# A helical minibinder against a bacterial alpha-2-macroglobulin MG10 domain

The target is a bacterial alpha-2-macroglobulin MG10 domain-containing protein, and the binder is a 78-residue minibinder.

Target sequence: MSSNLSLSRTFLTEDGMNLPVSSVKQGETFWCLFSVNNLTEFNIEEVALSQVLPAGWEIENVRLMEEGYPAWSRNYKLGAEEYVDLRDDRANWFMDLRRGQQADFLLKLNAVTVGDFRLTAAEVSAMYNDRFKARVAGRDVSVRER

Starting binder sequence: MEPRSPREENREILIEALSRAMEELREFAGEDNETLRELVEEFEEYYFEFMENGGSRESFRKLRKLLRKILKELRKRR

The two are predicted to dock like this:
Amino acid sequence: MSSNLSLSRTFLTEDGMNLPVSSVKQGETFWCLFSVNNLTEFNIEEVALSQVLPAGWEIENVRLMEEGYPAWSRNYKLGAEEYVDLRDDRANWFMDLRRGQQADFLLKLNAVTVGDFRLTAAEVSAMYNDRFKARVAGRDVSVRER
Amino acid sequence: MEPRSPREENREILIEALSRAMEELREFAGEDNETLRELVEEFEEYYFEFMENGGSRESFRKLRKLLRKILKELRKRR
Repeated sequence: MSSNLSLSRTFLTEDGMNLPVSSVKQGETFWCLFSVNNLTEFNIEEVALSQVLPAGWEIENVRLMEEGYPAWSRNYKLGAEEYVDLRDDRANWFMDLRRGQQADFLLKLNAVTVGDFRLTAAEVSAMYNDRFKARVAGRDVSVRER
Repeated sequence: MEPRSPREENREILIEALSRAMEELREFAGEDNETLRELVEEFEEYYFEFMENGGSRESFRKLRKLLRKILKELRKRR
């Protein structure tokens, strides 16, 4: 078996609606939603979810904002991460996943630099057991002037 | 260069994340909360052990245990 985890990556507008990211406008604020499922009957420990972001996007650190997450985020199973590492160009979440658990993660983004970029694969894996892993393929994205 | 194995990539991710966590936690080392200060100092000692042993699972588990205690102490400070 190549994976007993599943991973999805969805982009959302500020209102929580699906956003096609093949082209976004400079200055646009949007969200990335990751959903991870432990599809096994076993607890999986020491899981990392990783996403490197294209150079034209910036991460906004929601934990430093008073508003925090938007109201529509209540529809998602947030808060599973034990620790999150937010950098200028990437995000890593660390957690355990109980058997059958779905965990959701939100990343707030700003489109800042006009250009064509590659959004690389998102990856989730058990850091000490490579039997448990999943990925979402990379794709082309662009940032265009308003 | 050779392609990195999944384990090598995970180790690098862990090392980088723990380095940043250590930098953030040092900010609390001088606080009036003696319990928090002592936990952060202990975390720093285990962090260097983790770096020296190449990121073993056992040393990571020790760091996780300490991180949990630190986060619990930080939540009391609301």

The site combines strands and loops. The target's strands present Y83, D85, R87, N92 and F94, mostly to binder helix 1. Its loops supply an acidic patch (E45, E46, E82 and D96) facing helix 3, along with M127 and Y128, which both helices reach.

All structures and binding effects described here come from computation, not measurement. Each trial makes substitutions in the current lead, the best design so far, and is judged against it.

## Helix 3 and the acidic patch

Trial 1 combines R57K and R64K, and predicted affinity goes down. In the starting binder, R57 forms a salt bridge with target E46 and rests against Y128, while R64 bridges to E46, E82 and D96. K57 keeps only Y128, and K64 still touches E82 but no longer pairs with its charge. Lysine preserves the positive charge, so the loss may reflect arginine's broader hydrogen-bonding group, though neither substitution is isolated here. The starting design remains the current lead.

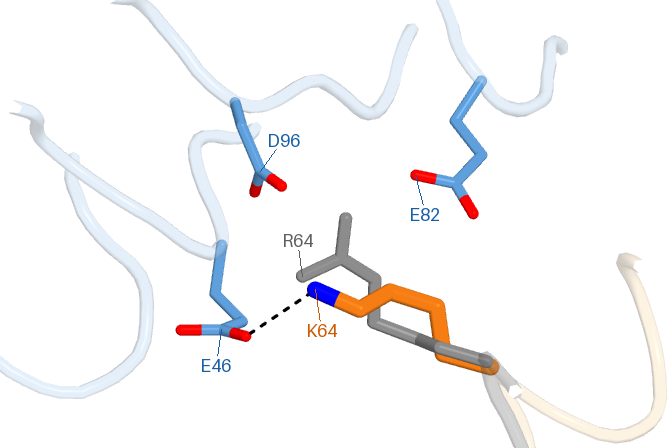
R64K is shown near target E46, E82 and D96, with the old side chain gray, the new one orange and target residues blue. The close-ups each come from a single predicted structure, whose polar contacts are dashed; the text follows the consensus of the predictions, so the two can differ.

## Helix 1 on the strands, and the loop beside Y128

Trial 2 pairs L14I with A17D, which the model says greatly weakens the interface. Binder L14 lies against target F94, M127 and Y128, and A17 against D85 and F94. The variant cannot be placed reliably, so its contacts are unknown. An aspartate beside D85 plausibly brings both charge repulsion and crowding, but the isoleucine may contribute too. Neither is kept.

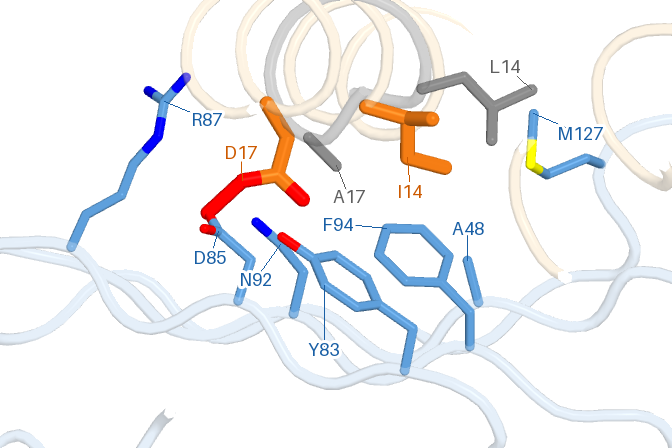
A17D and L14I are shown with target residues including D85, F94 and M127.

In trial 3, A17E and R64E are predicted to be highly detrimental to binding. Again, no dependable bound arrangement emerges. Binder position 17 gains a negative charge beside target D85, and position 64 reverses its charge amid E46, E82 and D96. Either could repel the target, and both are discarded.

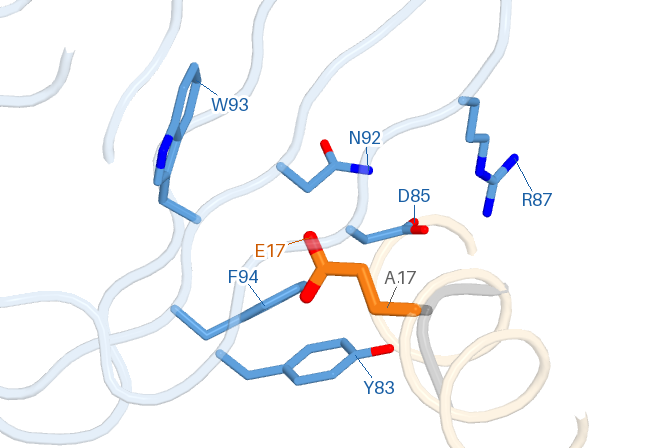
A17E, with the variant laid onto the earlier design's pose, is shown near target Y83, D85, R87 and F94.

Trial 4 places E24M and G55L in the binder, sharply weakening predicted binding. E24, in helix 1, only grazes target Y83, while loop residue G55 makes a backbone hydrogen bond to Y128. The variant's position on the target is uncertain. Glycine allows backbone shapes that leucine disfavors, so a distorted loop is one possible cause, inseparable here from the loss of glutamate. The current lead stands.

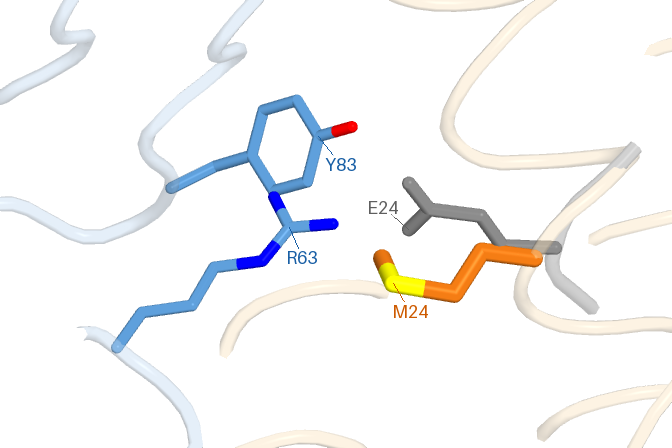
E24M is shown beside target R63 and Y83.

Trial 5 makes L14V alone, and predicted affinity goes up. Leucine touches target F94, M127 and Y128, whereas the shorter valine reaches only M127. Elsewhere, binder F60 gains contact with F94, S56 adds a backbone hydrogen bond to Y128, and P6 meets D130, although R20 loses its salt bridge to D85 and R57 some contact with E46. A smaller side chain may let its neighbors settle more closely on the target. This variant becomes the current lead.

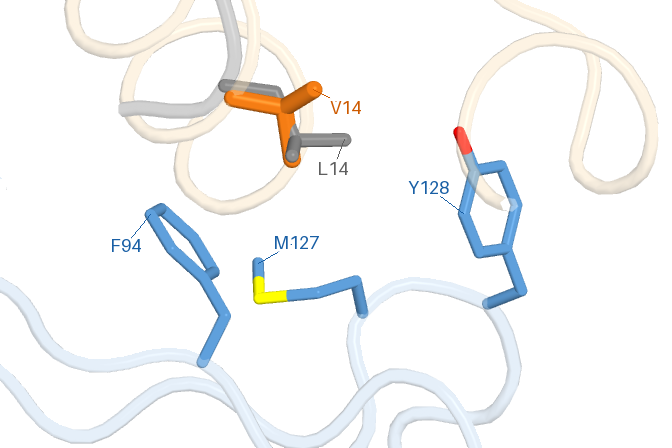
L14V is shown with target F94, M127 and Y128.

## Around R87, E46 and F94

Trial 6 introduces R20Y and R57K, and the model says the pair strengthens the interface. Binder R20, in helix 1, sits close to the like-charged target R87; tyrosine rests against it without that repulsion. K57 exchanges arginine's salt bridge to E46 for one to E45, while touching E46 and Y128. Binder R64 also gains contact with F94. R57K appeared in trial 1's setback too, but with a different partner and background, so its own effect is unresolved. Both substitutions enter the current lead.

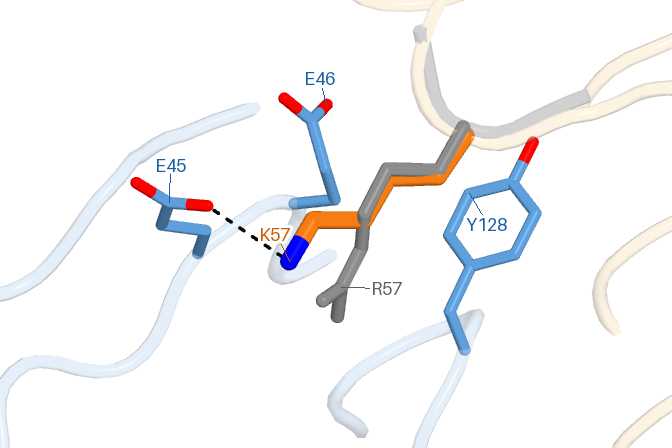
R57K is shown with target E45, E46 and Y128.

Applied in trial 7, R7G and F60Y are predicted to be very damaging to binding. Binder position 7, in the N-terminal loop, merely brushes target M127 before and after. F60, in helix 3, lies against E46, F94, M127 and Y128. Tyrosine loses F94, and binder K57 lets go of E45 and E46. The added hydroxyl may fit this largely nonpolar pocket poorly, though glycine could also loosen the loop. Neither is retained.

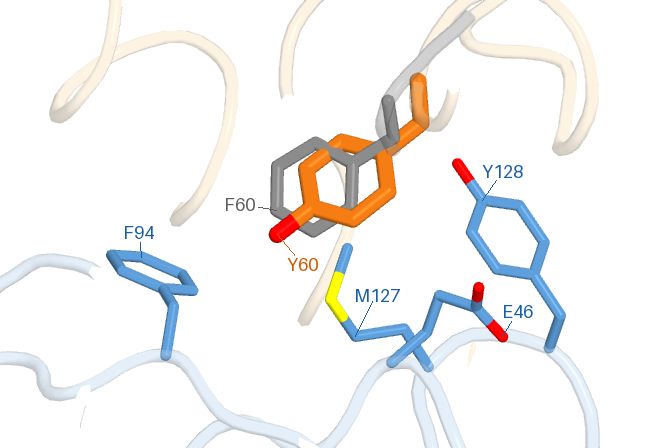
F60Y is shown among target E46, F94, M127 and Y128.

## Helix 3 from Y83 to Y128

Trial 8 puts L71Q in the binder, with a large predicted loss of binding. L71, in helix 3, only skims target residues A80 through Y83, and glutamine makes no consistent contact. Binder R68 loses its contact with E81, and R75 its hydrogen bond to the A80 backbone, while E16 gains a backbone hydrogen bond to R87. Leucine's slight contacts hardly explain so large an effect; it may help position this end of the helix. Leucine stays.

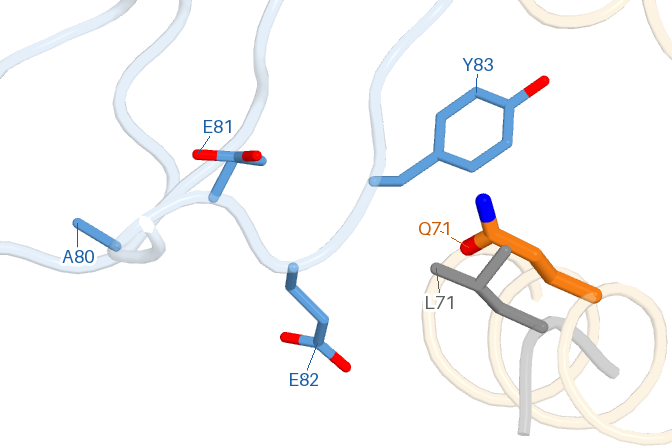
L71Q is shown near target A80, E81, E82 and Y83.

Trial 9 combines R64N and R68Y, and predicted affinity falls steeply. Binder R64 bridges to target E46, E82 and D96 and lies against F94 and M95, while R68 bridges to E82. The model cannot confidently seat the variant. Neutralizing both residues probably leaves the acidic patch without enough countercharge, so the arginines remain.

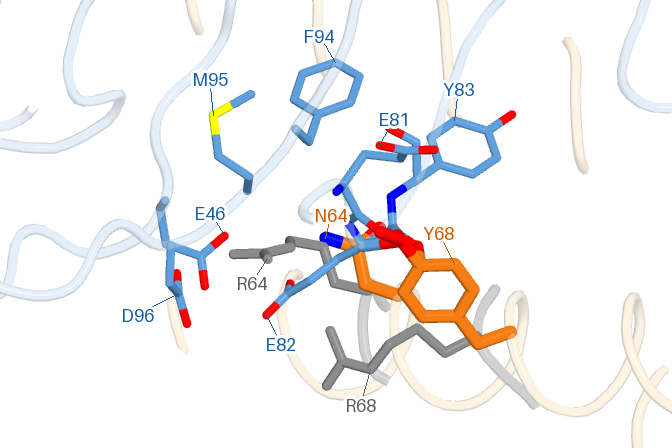
R64N and R68Y are shown with target residues including E46, E82 and D96.

Trial 10 tests R64K alone, and the model says it severely weakens the interface. Lysine keeps the salt bridges to target E46, E82 and D96, but loses arginine's packing against E46, F94 and M95. Binder F60 also loses F94, Y20 loses R87, and K57 has less contact with E45. Charge alone therefore seems insufficient: arginine's length and flat guanidinium group may be what fits, consistent with every replacement tried here. R64 is retained.

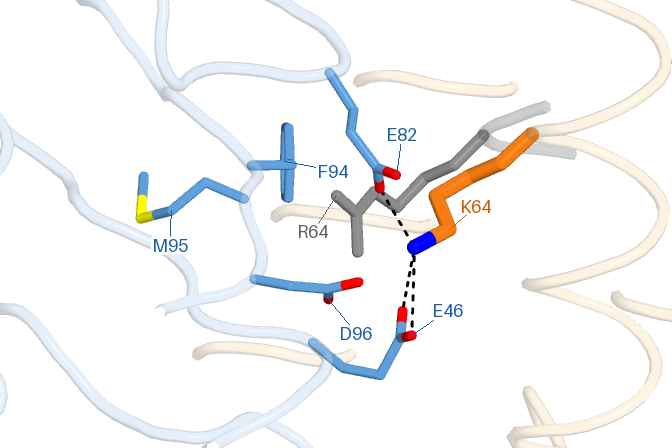
R64K is shown with target E46, E82, F94, M95 and D96.

In trial 11, F50I and F60V are predicted to be strongly detrimental. Binder F50, in helix 2, just reaches target Y128, and isoleucine has no lasting contact. V60 only grazes E46, M127 and Y128 and misses F94. The backbone hydrogen bond from binder G55 to Y128 disappears as well. Valine probably underfills the pocket, although replacing F50 could also disturb the binder's fold. Both phenylalanines stay.

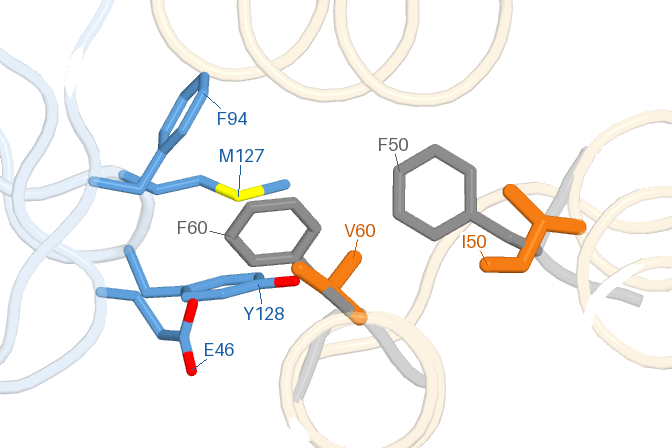
F60V and F50I are shown with target E46, F94, M127 and Y128.

Trial 12 makes L67A in binder helix 3, greatly weakening predicted binding. Both leucine and alanine touch target Y83, but binder R68 loses its salt bridge to E82 and F60 its contact with Y128. New contacts from binder P6 and R7 do not compensate. Leucine's bulk may hold the helix at a favorable angle against the target, and the current lead keeps it.

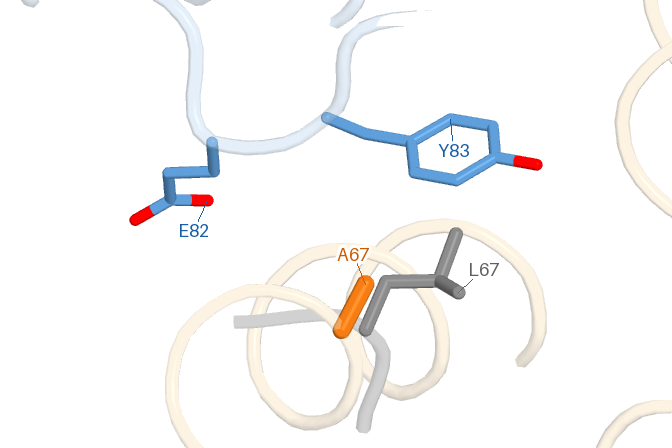
L67A is shown beside target E82 and Y83.

## The strand carrying Y83, D85 and R87

Trial 13 pairs Y20H with L74R, and predicted affinity rises. Binder H20 keeps tyrosine's contact with target R87 and adds a hydrogen bond to D85, a natural partner for its small polar ring. In helix 3, L74 touches target M65, whereas arginine finds no steady partner. Binder R7 gains a backbone hydrogen bond with M127 and P6 shifts from D130 to Y128, while F60 loses Y128. Histidine offers the clearer explanation, but it is not tested alone. Both substitutions join the current lead.

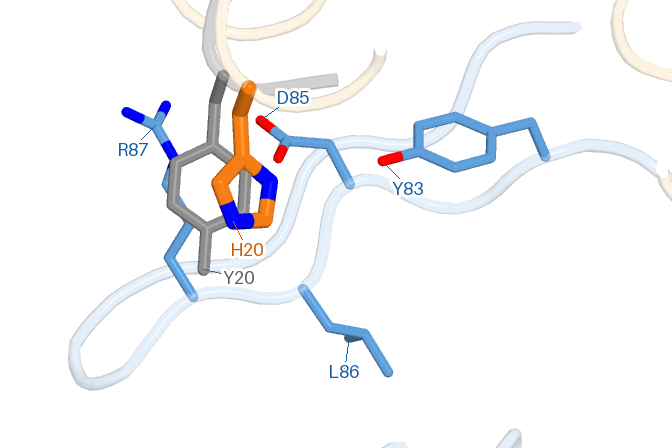
Y20H is shown with target Y83, D85, L86 and R87.

Trial 14 combines E16D and L71Q, which the model says weakens the interface dramatically. Binder E16, in helix 1, bridges to target R87 and R90. The shorter aspartate keeps R87, adding a backbone hydrogen bond there, but misses R90. L71 now rests against Y83, whereas glutamine only brushes E82. Binder A21 and E24 also lose Y83, and E24 loses its salt bridge to R63, suggesting wider loosening. Neither is adopted.

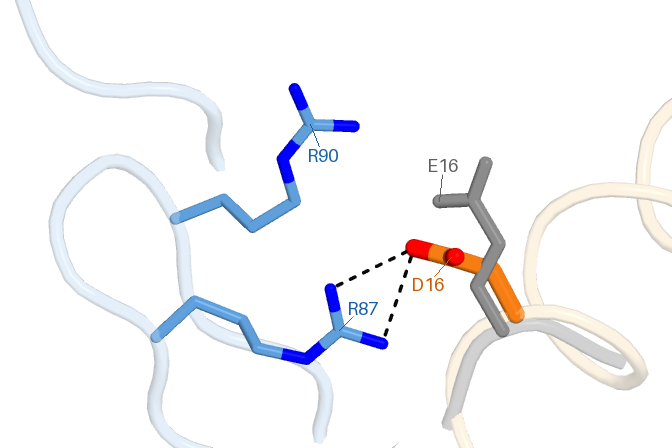
E16D is shown with target R87 and R90.

Applied alone in trial 15, L71Q is predicted to be highly detrimental, so it could account for the preceding loss. Here glutamine still touches target Y83, while distant binder contacts shift: R7 loses its hold on M127, and N10 gains a hydrogen bond to that residue's backbone. The local contacts do not explain the drop, but the repeated outcome suggests that position 71 needs nonpolar character. The current lead is unchanged.

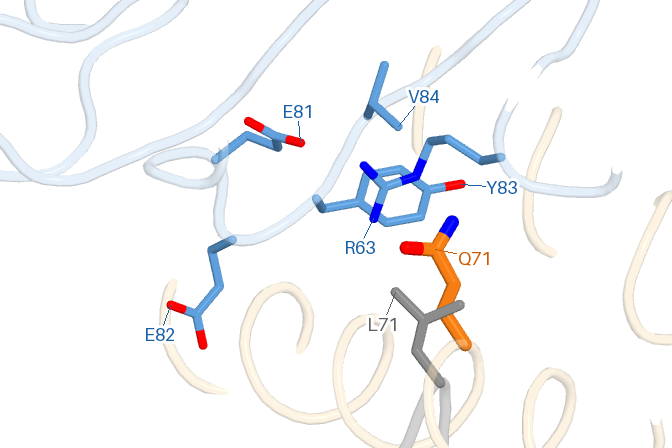
L71Q is shown with target R63, E81, E82, Y83 and V84.

Trial 16 puts E16D and H20Y in binder helix 1, weakening predicted binding. D16 again bridges to target R87 without reaching R90, and Y20 touches R87 but lacks histidine's hydrogen bond to D85. Binder R7 loses M127, while F60 regains Y128. Either lost polar interaction could contribute, and neither substitution is carried forward.

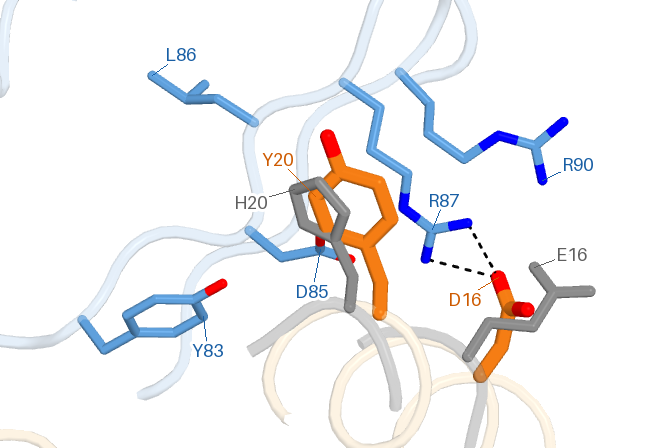
H20Y and E16D are shown with target residues including D85, R87 and R90.

## What the target wants from a binder

The best design overall comes from trial 13 and carries L14V, R20H, R57K and L74R. Its interface is modelled confidently, and it is predicted to bind far better than the starting design.

Final binder sequence: MEPRSPREENREIVIEALSHAMEELREFAGEDNETLRELVEEFEEYYFEFMENGGSKESFRKLRKLLRKILKERRKRR

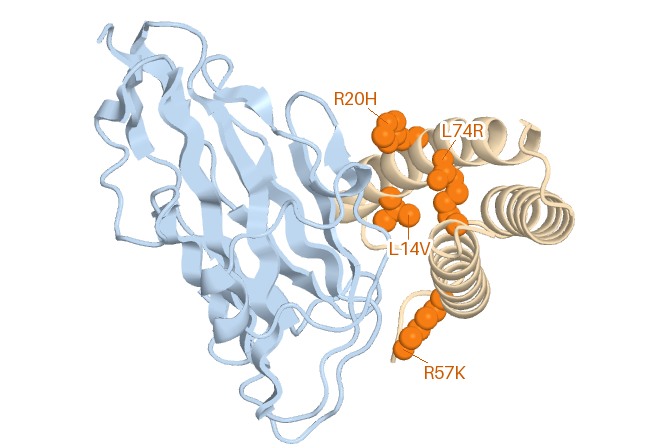
The final complex is shown with the target pale blue, the binder pale orange and side chains that differ from the start as orange spheres.

The predictions favor positive binder residues at 57, 61, 64 and 68, facing the target's acidic patch. Position 64 specifically calls for arginine, which combines salt bridges with packing. They also favor leucines at binder 67 and 71 beside target Y83, and valine over leucine at 14 beside M127.

Evidence from paired substitutions is less certain. It favors binder F60 against target F94 and M127, a small A17 over D85 and F94, H20 between D85 and R87, and E16 reaching R87 and R90. It also supports keeping G55 in the loop beside Y128.

The predictions argue against acids at binder 17, lysine or loss of positive charge at 64, tyrosine or valine at 60, alanine at 67 and glutamine at 71. Even a substitution that preserves charge or local contact can carry a large predicted cost against this target.